User: The target is a bacterial polyketide cyclase: MTITTEKSKEIVLAFYERYNARDVEGAVSYLGETYMQHNPWVTDGPEGFRRFVTFLRDNFPDGRNEVKRVIAEHDIVCLHVHSRRVPGETGRAIMDVFRVDERGKIVEHWDVIQAIPDNIYPPVNDNGYF

The starting minibinder is: GETLEEAQARVAELIKELGVEDDDVQAIIFKYGFKVQETSDIAELAEIFSEMADDLAELKEEKEAQ

This is the structural model for those sequences.
Amino acid sequence: MTITTEKSKEIVLAFYERYNARDVEGAVSYLGETYMQHNPWVTDGPEGFRRFVTFLRDNFPDGRNEVKRVIAEHDIVCLHVHSRRVPGETGRAIMDVFRVDERGKIVEHWDVIQAIPDNIYPPVNDNGYF
Amino acid sequence: GETLEEAQARVAELIKELGVEDDDVQAIIFKYGFKVQETSDIAELAEIFSEMADDLAELKEEKEAQ
């Protein structure tokens, strides 16, 4: 049975809320036993994610990944995100992509990360990164 | 100085020796992963990986002293 677009979107957004709050076990509870990680700096599975979010909580407690846009199709959800590890930094533009299985567990993750420069040469448009 | 390839090889070997699941190793991996994300300069990358290898080597010395 295939998960619906609406359900996968709900699950990923609820998960992301826990992650942003640095609610480590709350965020981990959304992950399947297999959580295939495509970020080369994080190991597979819920334990790799737990360590990562614990590190963020301990080192960047006021960080926040602000969701700008959500795109979802069936079991794939993509979040367009402004990520700041500390308040006031310019941060990063992130595409966070997740796959949700038929039981509603998050089982795979990819990301694309672009640093936003602090000392911007005047941009050729006025629209910003978001 | 140390090339990017040499530094990356040192990092890989030290992680293998220390164990990727070790909490202190994980902290170093996250620290330098964030630094790599902030640069596109090859020379800076070599320096970042050299620093990472140095931190892992220091961790190894500390654990052997315990």
């Amino acid at each position: 049975m295939t998960i619906t677009t609406e359900k996968s979107k709900e699950i990923v957004l609820a998960f992301y809320e826990r992650y942003n709050a640095r609610d480590v076990e709350g965020a981990v509870s959304y992950l399947g036993e297999t959580y295939m990680q495509h970020n080369p700096w994080v190991t597979d599975g819920p334990e790799g994610f737990r360590r990562f979010v614990t590190f963020l909580r301990d080192n960047f407690p006021d960080g926040r990944n602000e969701v700008k846009r959500v795109i979802a199709e069936h079991d794939i959800v993509c979040l367009h995100v402004h990520s700041r590890r500390v308040p006031g930094e310019t941060g990063r533009a992130i595409m966070d992509v997740f796959r949700v299985d038929e039981r509603g567990k998050i089982v795979e993750h990819w990301d694309v990360i672009q640093a936003i420069p602090d000392n911007i040469y005047p941009p050729v448009n006025d629209n910003g990164y978001f | 100085g140390e090339t990017l390839e040499e530094a990356q090889a040192r990092v890989a070997e030290l992680i293998k020796e220390l164990g990727v699941e070790d909490d202190d190793v994980q902290a170093i991996i996250f620290k330098y992963g964030f630094k790599v994300q902030e640069t596109s300069d090859i020379a800076e990358l070599a320096e970042i990986f050299s620093e990472m290898a140095d931190d892992l080597a220091e961790l190894k010395e500390e654990k052997e002293a315990q």

All structures and binding effects discussed here are computed, not measured.

What do p.Glu21Asp and p.Glu38Asp do to the binder?

Reply: Together they are predicted to boost binding. In a binder loop, Asp21 keeps the salt bridge to target Arg51 and adds a backbone hydrogen bond to it. On helix 2, Asp38 still pairs with target Arg85 and Arg92, while binder Gln37 gains a hydrogen bond to the first and packing against the second. Shorter acids may fit more snugly, though neither change can be credited alone. This becomes the working design.

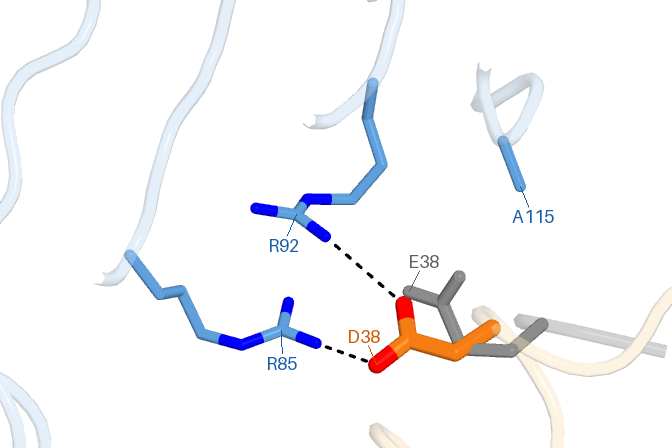
The p.Glu38Asp change beside target Arg85, Arg92 and Ala115, with the old side chain gray, the new one orange and target residues blue. In every panel, a dashed line is a polar contact in that particular model; a bond that most other predictions lack is treated as absent in the text.

User: What about p.Gly33Gln?

Reply: Predicted affinity falls sharply. Gly33, on helix 2, only grazes target Trp41, and the variant cannot be placed reliably. Glutamine may suit this spot poorly, but no dependable contacts show why.

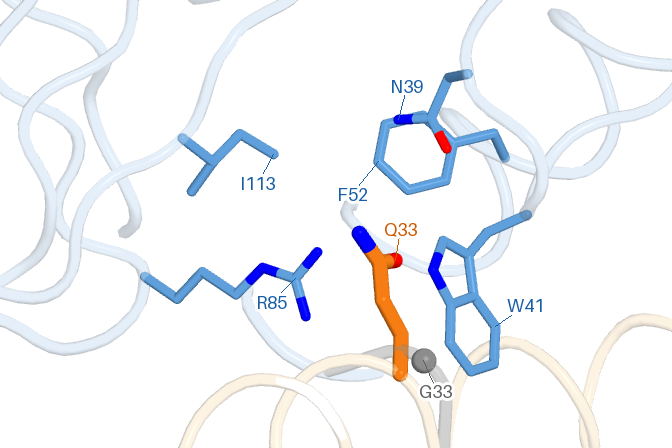
The p.Gly33Gln change near target Asn39, Trp41 and Phe52.

User: And p.Lys31Arg with p.Phe34Val?

Reply: This helix 2 pair is expected to hurt. Either residue at 31 merely brushes target Phe55. Val34 retains target Phe55, Phe60 and Arg85 but loses the phenylalanine's contacts with Phe52 and Leu56. Lost hydrophobic packing is the likelier cause, although the changes are not separated.

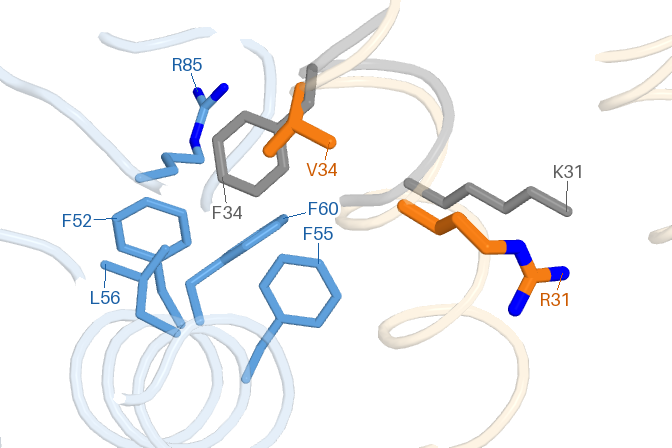
The p.Lys31Arg and p.Phe34Val changes with target Phe52, Phe55, Leu56 and Phe60.

User: How does p.Phe34Asn fare?

Reply: It is predicted to be strongly deleterious, and no trustworthy binding arrangement emerges. A small polar amide probably cannot replace a ring nestled among the target's hydrophobic side chains.

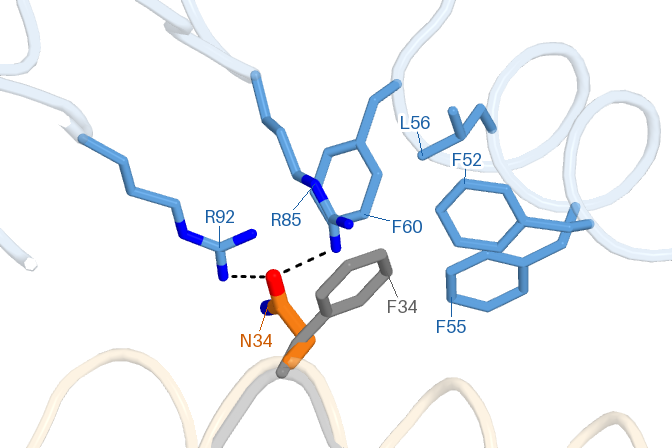
The p.Phe34Asn change among target Phe52, Phe55, Leu56 and Phe60.

User: What happens with p.Asp38Ser?

Reply: Predicted binding is greatly reduced, leaving the binder's placement uncertain. Neutral serine cannot form the aspartate's salt bridges to target Arg85 and Arg92, which suggests that the charge matters.

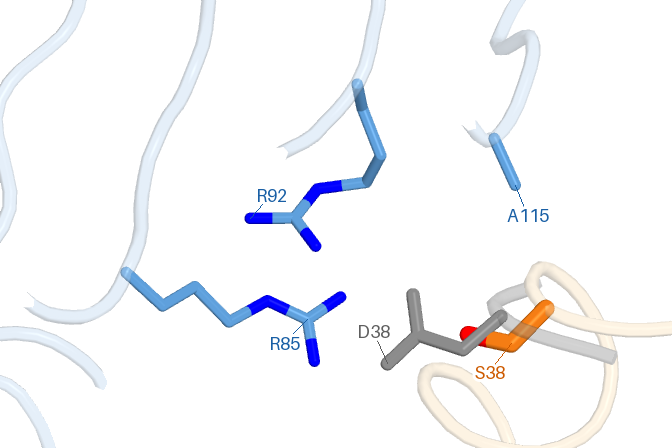
The p.Asp38Ser change beside target Arg85 and Arg92.

User: And p.Met52Trp, on helix 3?

Reply: It is predicted to diminish binding. Both side chains rest against target Trp41, but neighbouring contacts shift. Binder Phe49 loses that tryptophan, binder Gln37 trades target Arg85 and Arg92 for it, and binder Asp38 picks up target Ala115. The bulkier ring may unsettle its surroundings.

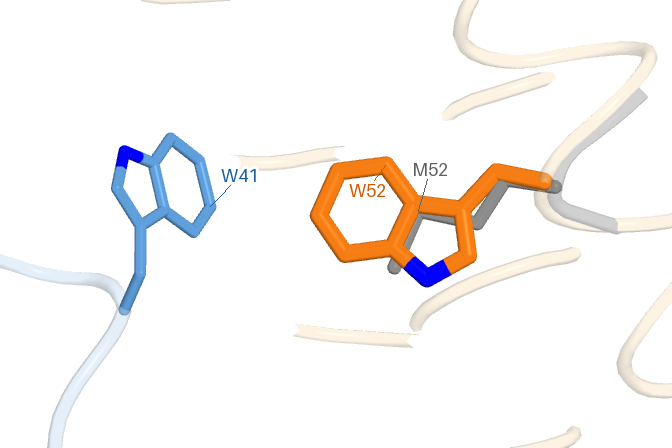
The p.Met52Trp change next to target Trp41.

User: What does p.Asp38Tyr do?

Reply: It is expected to hurt badly, and yields no credible model of the complex. A large neutral residue does poorly here, as a small one does, again pointing to the acid's pairing with the target arginines.

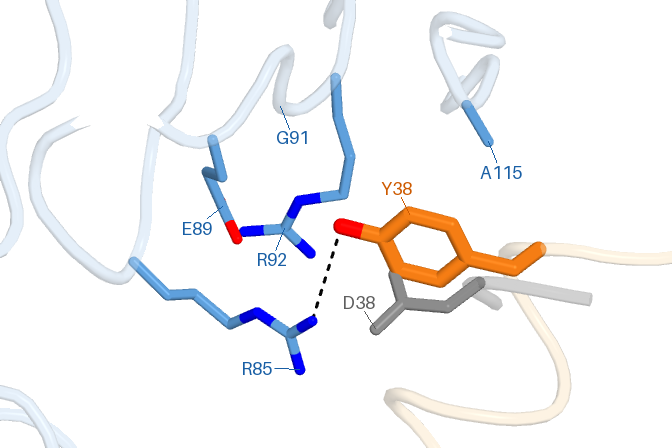
The p.Asp38Tyr change near target Arg85, Glu89 and Arg92.

User: How about p.Gln26Met?

Reply: Predicted affinity rises. On helix 2, Gln26 lies against target Arg51, and methionine keeps that contact while also reaching Thr43. Binder Val20 and Phe30 gain packing with target Thr43 and Val42, respectively, although binder Asp21 loses its backbone hydrogen bond. A flexible nonpolar chain plausibly suits the threonine's methyl group and the arginine's hydrocarbon stem. Met26 joins the working design.

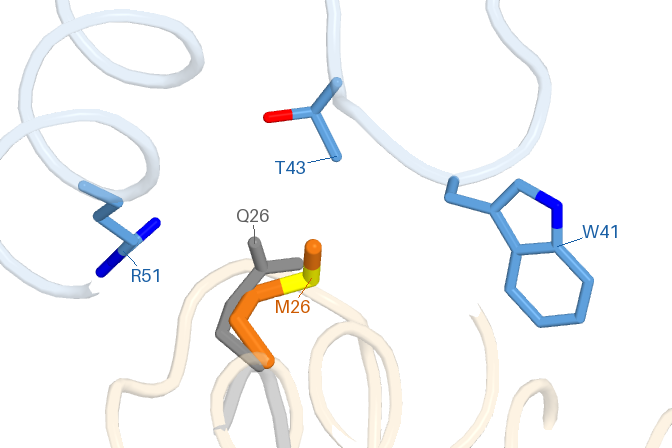
The p.Gln26Met change with target Trp41, Thr43 and Arg51.

User: And p.Ile29Gly?

Reply: Predicted affinity falls steeply. Ile29 presses against target Trp41, which glycine hardly reaches. The packing just gained by binder Val20 and Phe30 disappears, though Asp21 recovers its hydrogen bond. Besides removing hydrophobic surface, glycine may loosen helix 2.

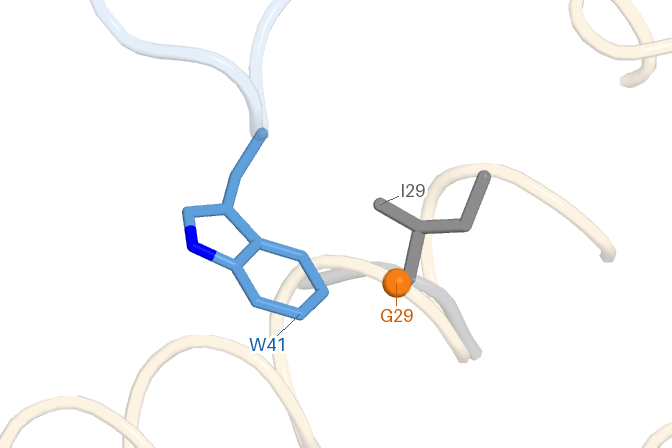
The p.Ile29Gly change beside target Trp41.

User: What of p.Gln37Tyr plus p.Asp38Gly?

Reply: The combination is predicted to be highly deleterious. Tyr37 keeps target Ile113 and adds Trp41, but gives up the glutamine's contacts with Arg85 and Arg92. Gly38 loses both salt bridges and just skims target Ala115. A new backbone hydrogen bond from binder Phe34 to target Arg92 apparently cannot compensate. The missing acid fits earlier results, though tyrosine may contribute.

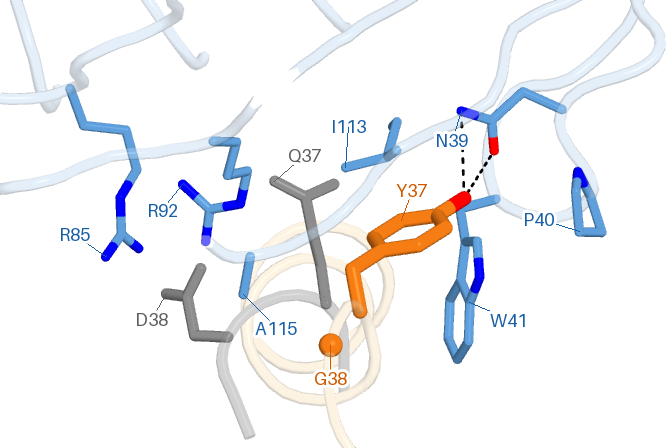
The p.Gln37Tyr and p.Asp38Gly changes amid target Trp41, Arg85, Arg92 and Ile113.

User: How do p.Gly33Trp and p.Gln37Glu fare?

Reply: Predicted binding is improved. Where glycine scarcely meets target Trp41, Trp33 lies against Asn39, Trp41, Val42 and Phe52. Glu37 exchanges the glutamine's hydrogen bond and packing for salt bridges to target Arg85 and Arg92. Meanwhile, binder Ala27 loses target Phe55, and binder Phe49 and Met52 lose target Trp41. The added ring, the added charge or both may outweigh those losses. The working design takes both changes.

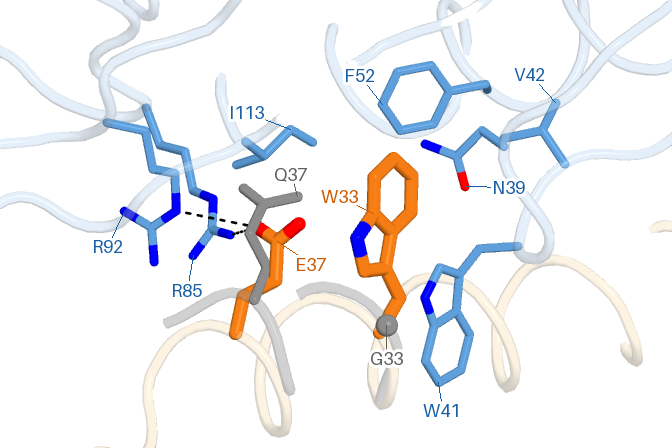
The p.Gly33Trp and p.Gln37Glu changes with target Trp41, Phe52, Arg85 and Arg92.

User: What about p.Phe30Lys with p.Phe34Tyr?

Reply: They are predicted to diminish binding severely, with no dependable placement on the target. Binder Phe30 normally contacts target Val42, Arg51, Phe52 and Phe55, sharing both phenylalanines with binder Phe34. A positive charge near target Arg51, a hydroxyl in this oily patch, or both could be responsible.

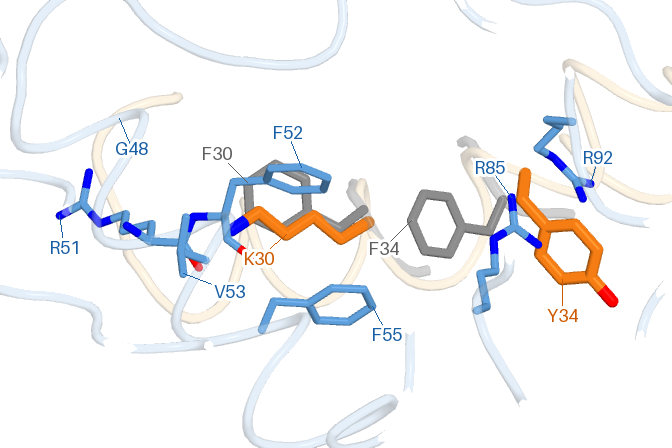
The p.Phe30Lys and p.Phe34Tyr variant overlaid on the working design's pose, near target Arg51, Phe52 and Phe55.

User: And p.Trp33Val with p.Val36Ile?

Reply: Predicted binding is much reduced. Val33 retains only target Trp41, while Ile36 lacks the steady contact that Val36 makes with that same residue. Binder Phe30 also loses target Val42. Either change could account for the drop.

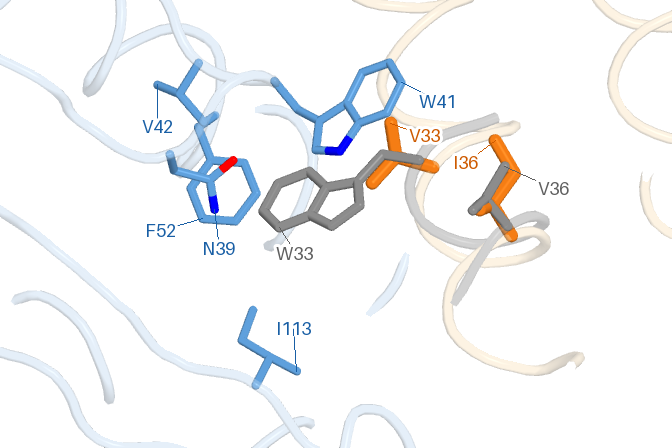
The p.Trp33Val and p.Val36Ile changes near target Asn39, Trp41, Val42 and Phe52.

User: What does p.Glu37Tyr do?

Reply: It is expected to hurt. Tyrosine leans on target Trp41 and Ile113 but forfeits the salt bridges to Arg85 and Arg92. Charge pairing seems more valuable here than extra packing.

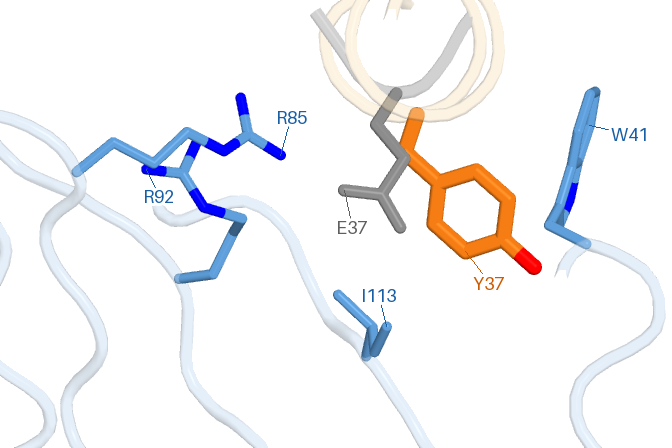
The p.Glu37Tyr change with target Trp41, Arg85, Arg92 and Ile113.

User: How about p.Trp33Ser?

Reply: Predicted affinity falls a long way. Serine still touches target Trp41 but misses Asn39, Val42 and Phe52. Binder Phe49 regains target Trp41, apparently a poor substitute for the broad surface of the lost ring.

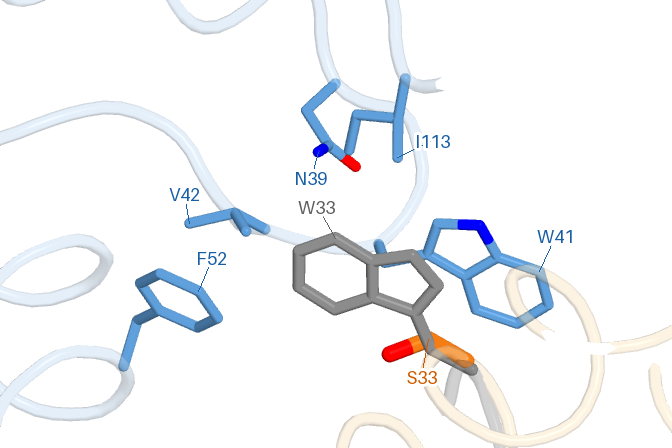
The p.Trp33Ser change among target Asn39, Trp41, Val42 and Phe52.

User: And p.Trp33Val alone?

Reply: It is predicted to be strongly deleterious even without the change at 36. Valine again reaches only target Trp41, and binder Phe30 and Val36 lose target Val42 and Trp41, respectively, although binder Phe49 returns to the latter. Being nonpolar seems insufficient. Taken with the serine and glutamine variants, this suggests that a side chain here pays off when it is large and aromatic.

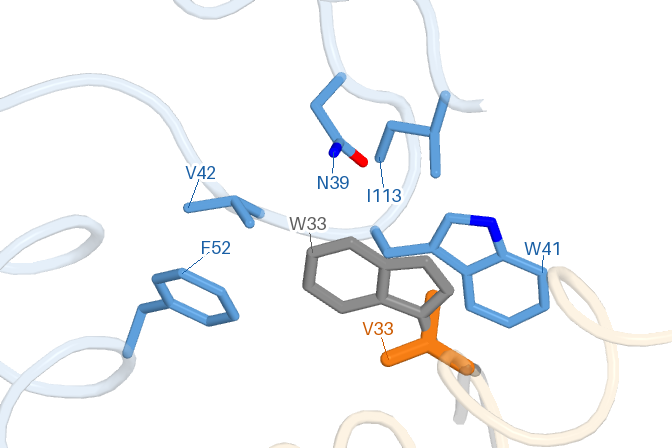
The p.Trp33Val change beside target Asn39, Trp41, Val42 and Phe52.

User: Which design comes out best, and what does this target want?

Reply: The best carries p.Glu21Asp, p.Gln26Met, p.Gly33Trp, p.Gln37Glu and p.Glu38Asp. Its predicted binding is greatly improved over the start, and its interface is modelled with confidence: GETLEEAQARVAELIKELGVDDDDVMAIIFKYWFKVEDTSDIAELAEIFSEMADDLAELKEEKEAQ

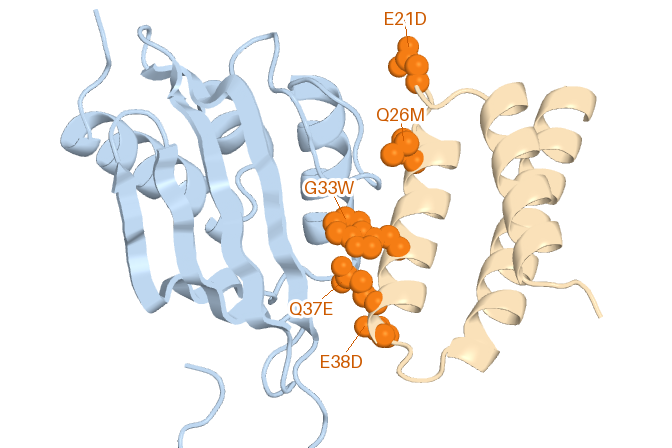
The whole final complex, with the target pale blue, the binder pale orange and side chains that differ from the start as orange spheres.

The predictions favor a hydrophobic face on helix 2 with acids at both ends. Binder Phe30 and Phe34 cover the patch around target Phe52 and Phe55, while binder Trp33, flanked by the branched Ile29 and Val36, engages target Trp41. Flexible, nonpolar Met26 extends the face to target Thr43.

At one end, binder Glu37 and Asp38 pair with target Arg85 and Arg92. At the other, binder Asp21 and Asp23 pair with target Arg51, although Asp23 also sits near the like charge of target Glu47.

In the binder, the predictions disfavor replacing the acids at 37 or 38 with neutral residues, putting smaller or polar side chains in place of Trp33 or Phe34, stripping the side chain from 29, and introducing tryptophan at 52.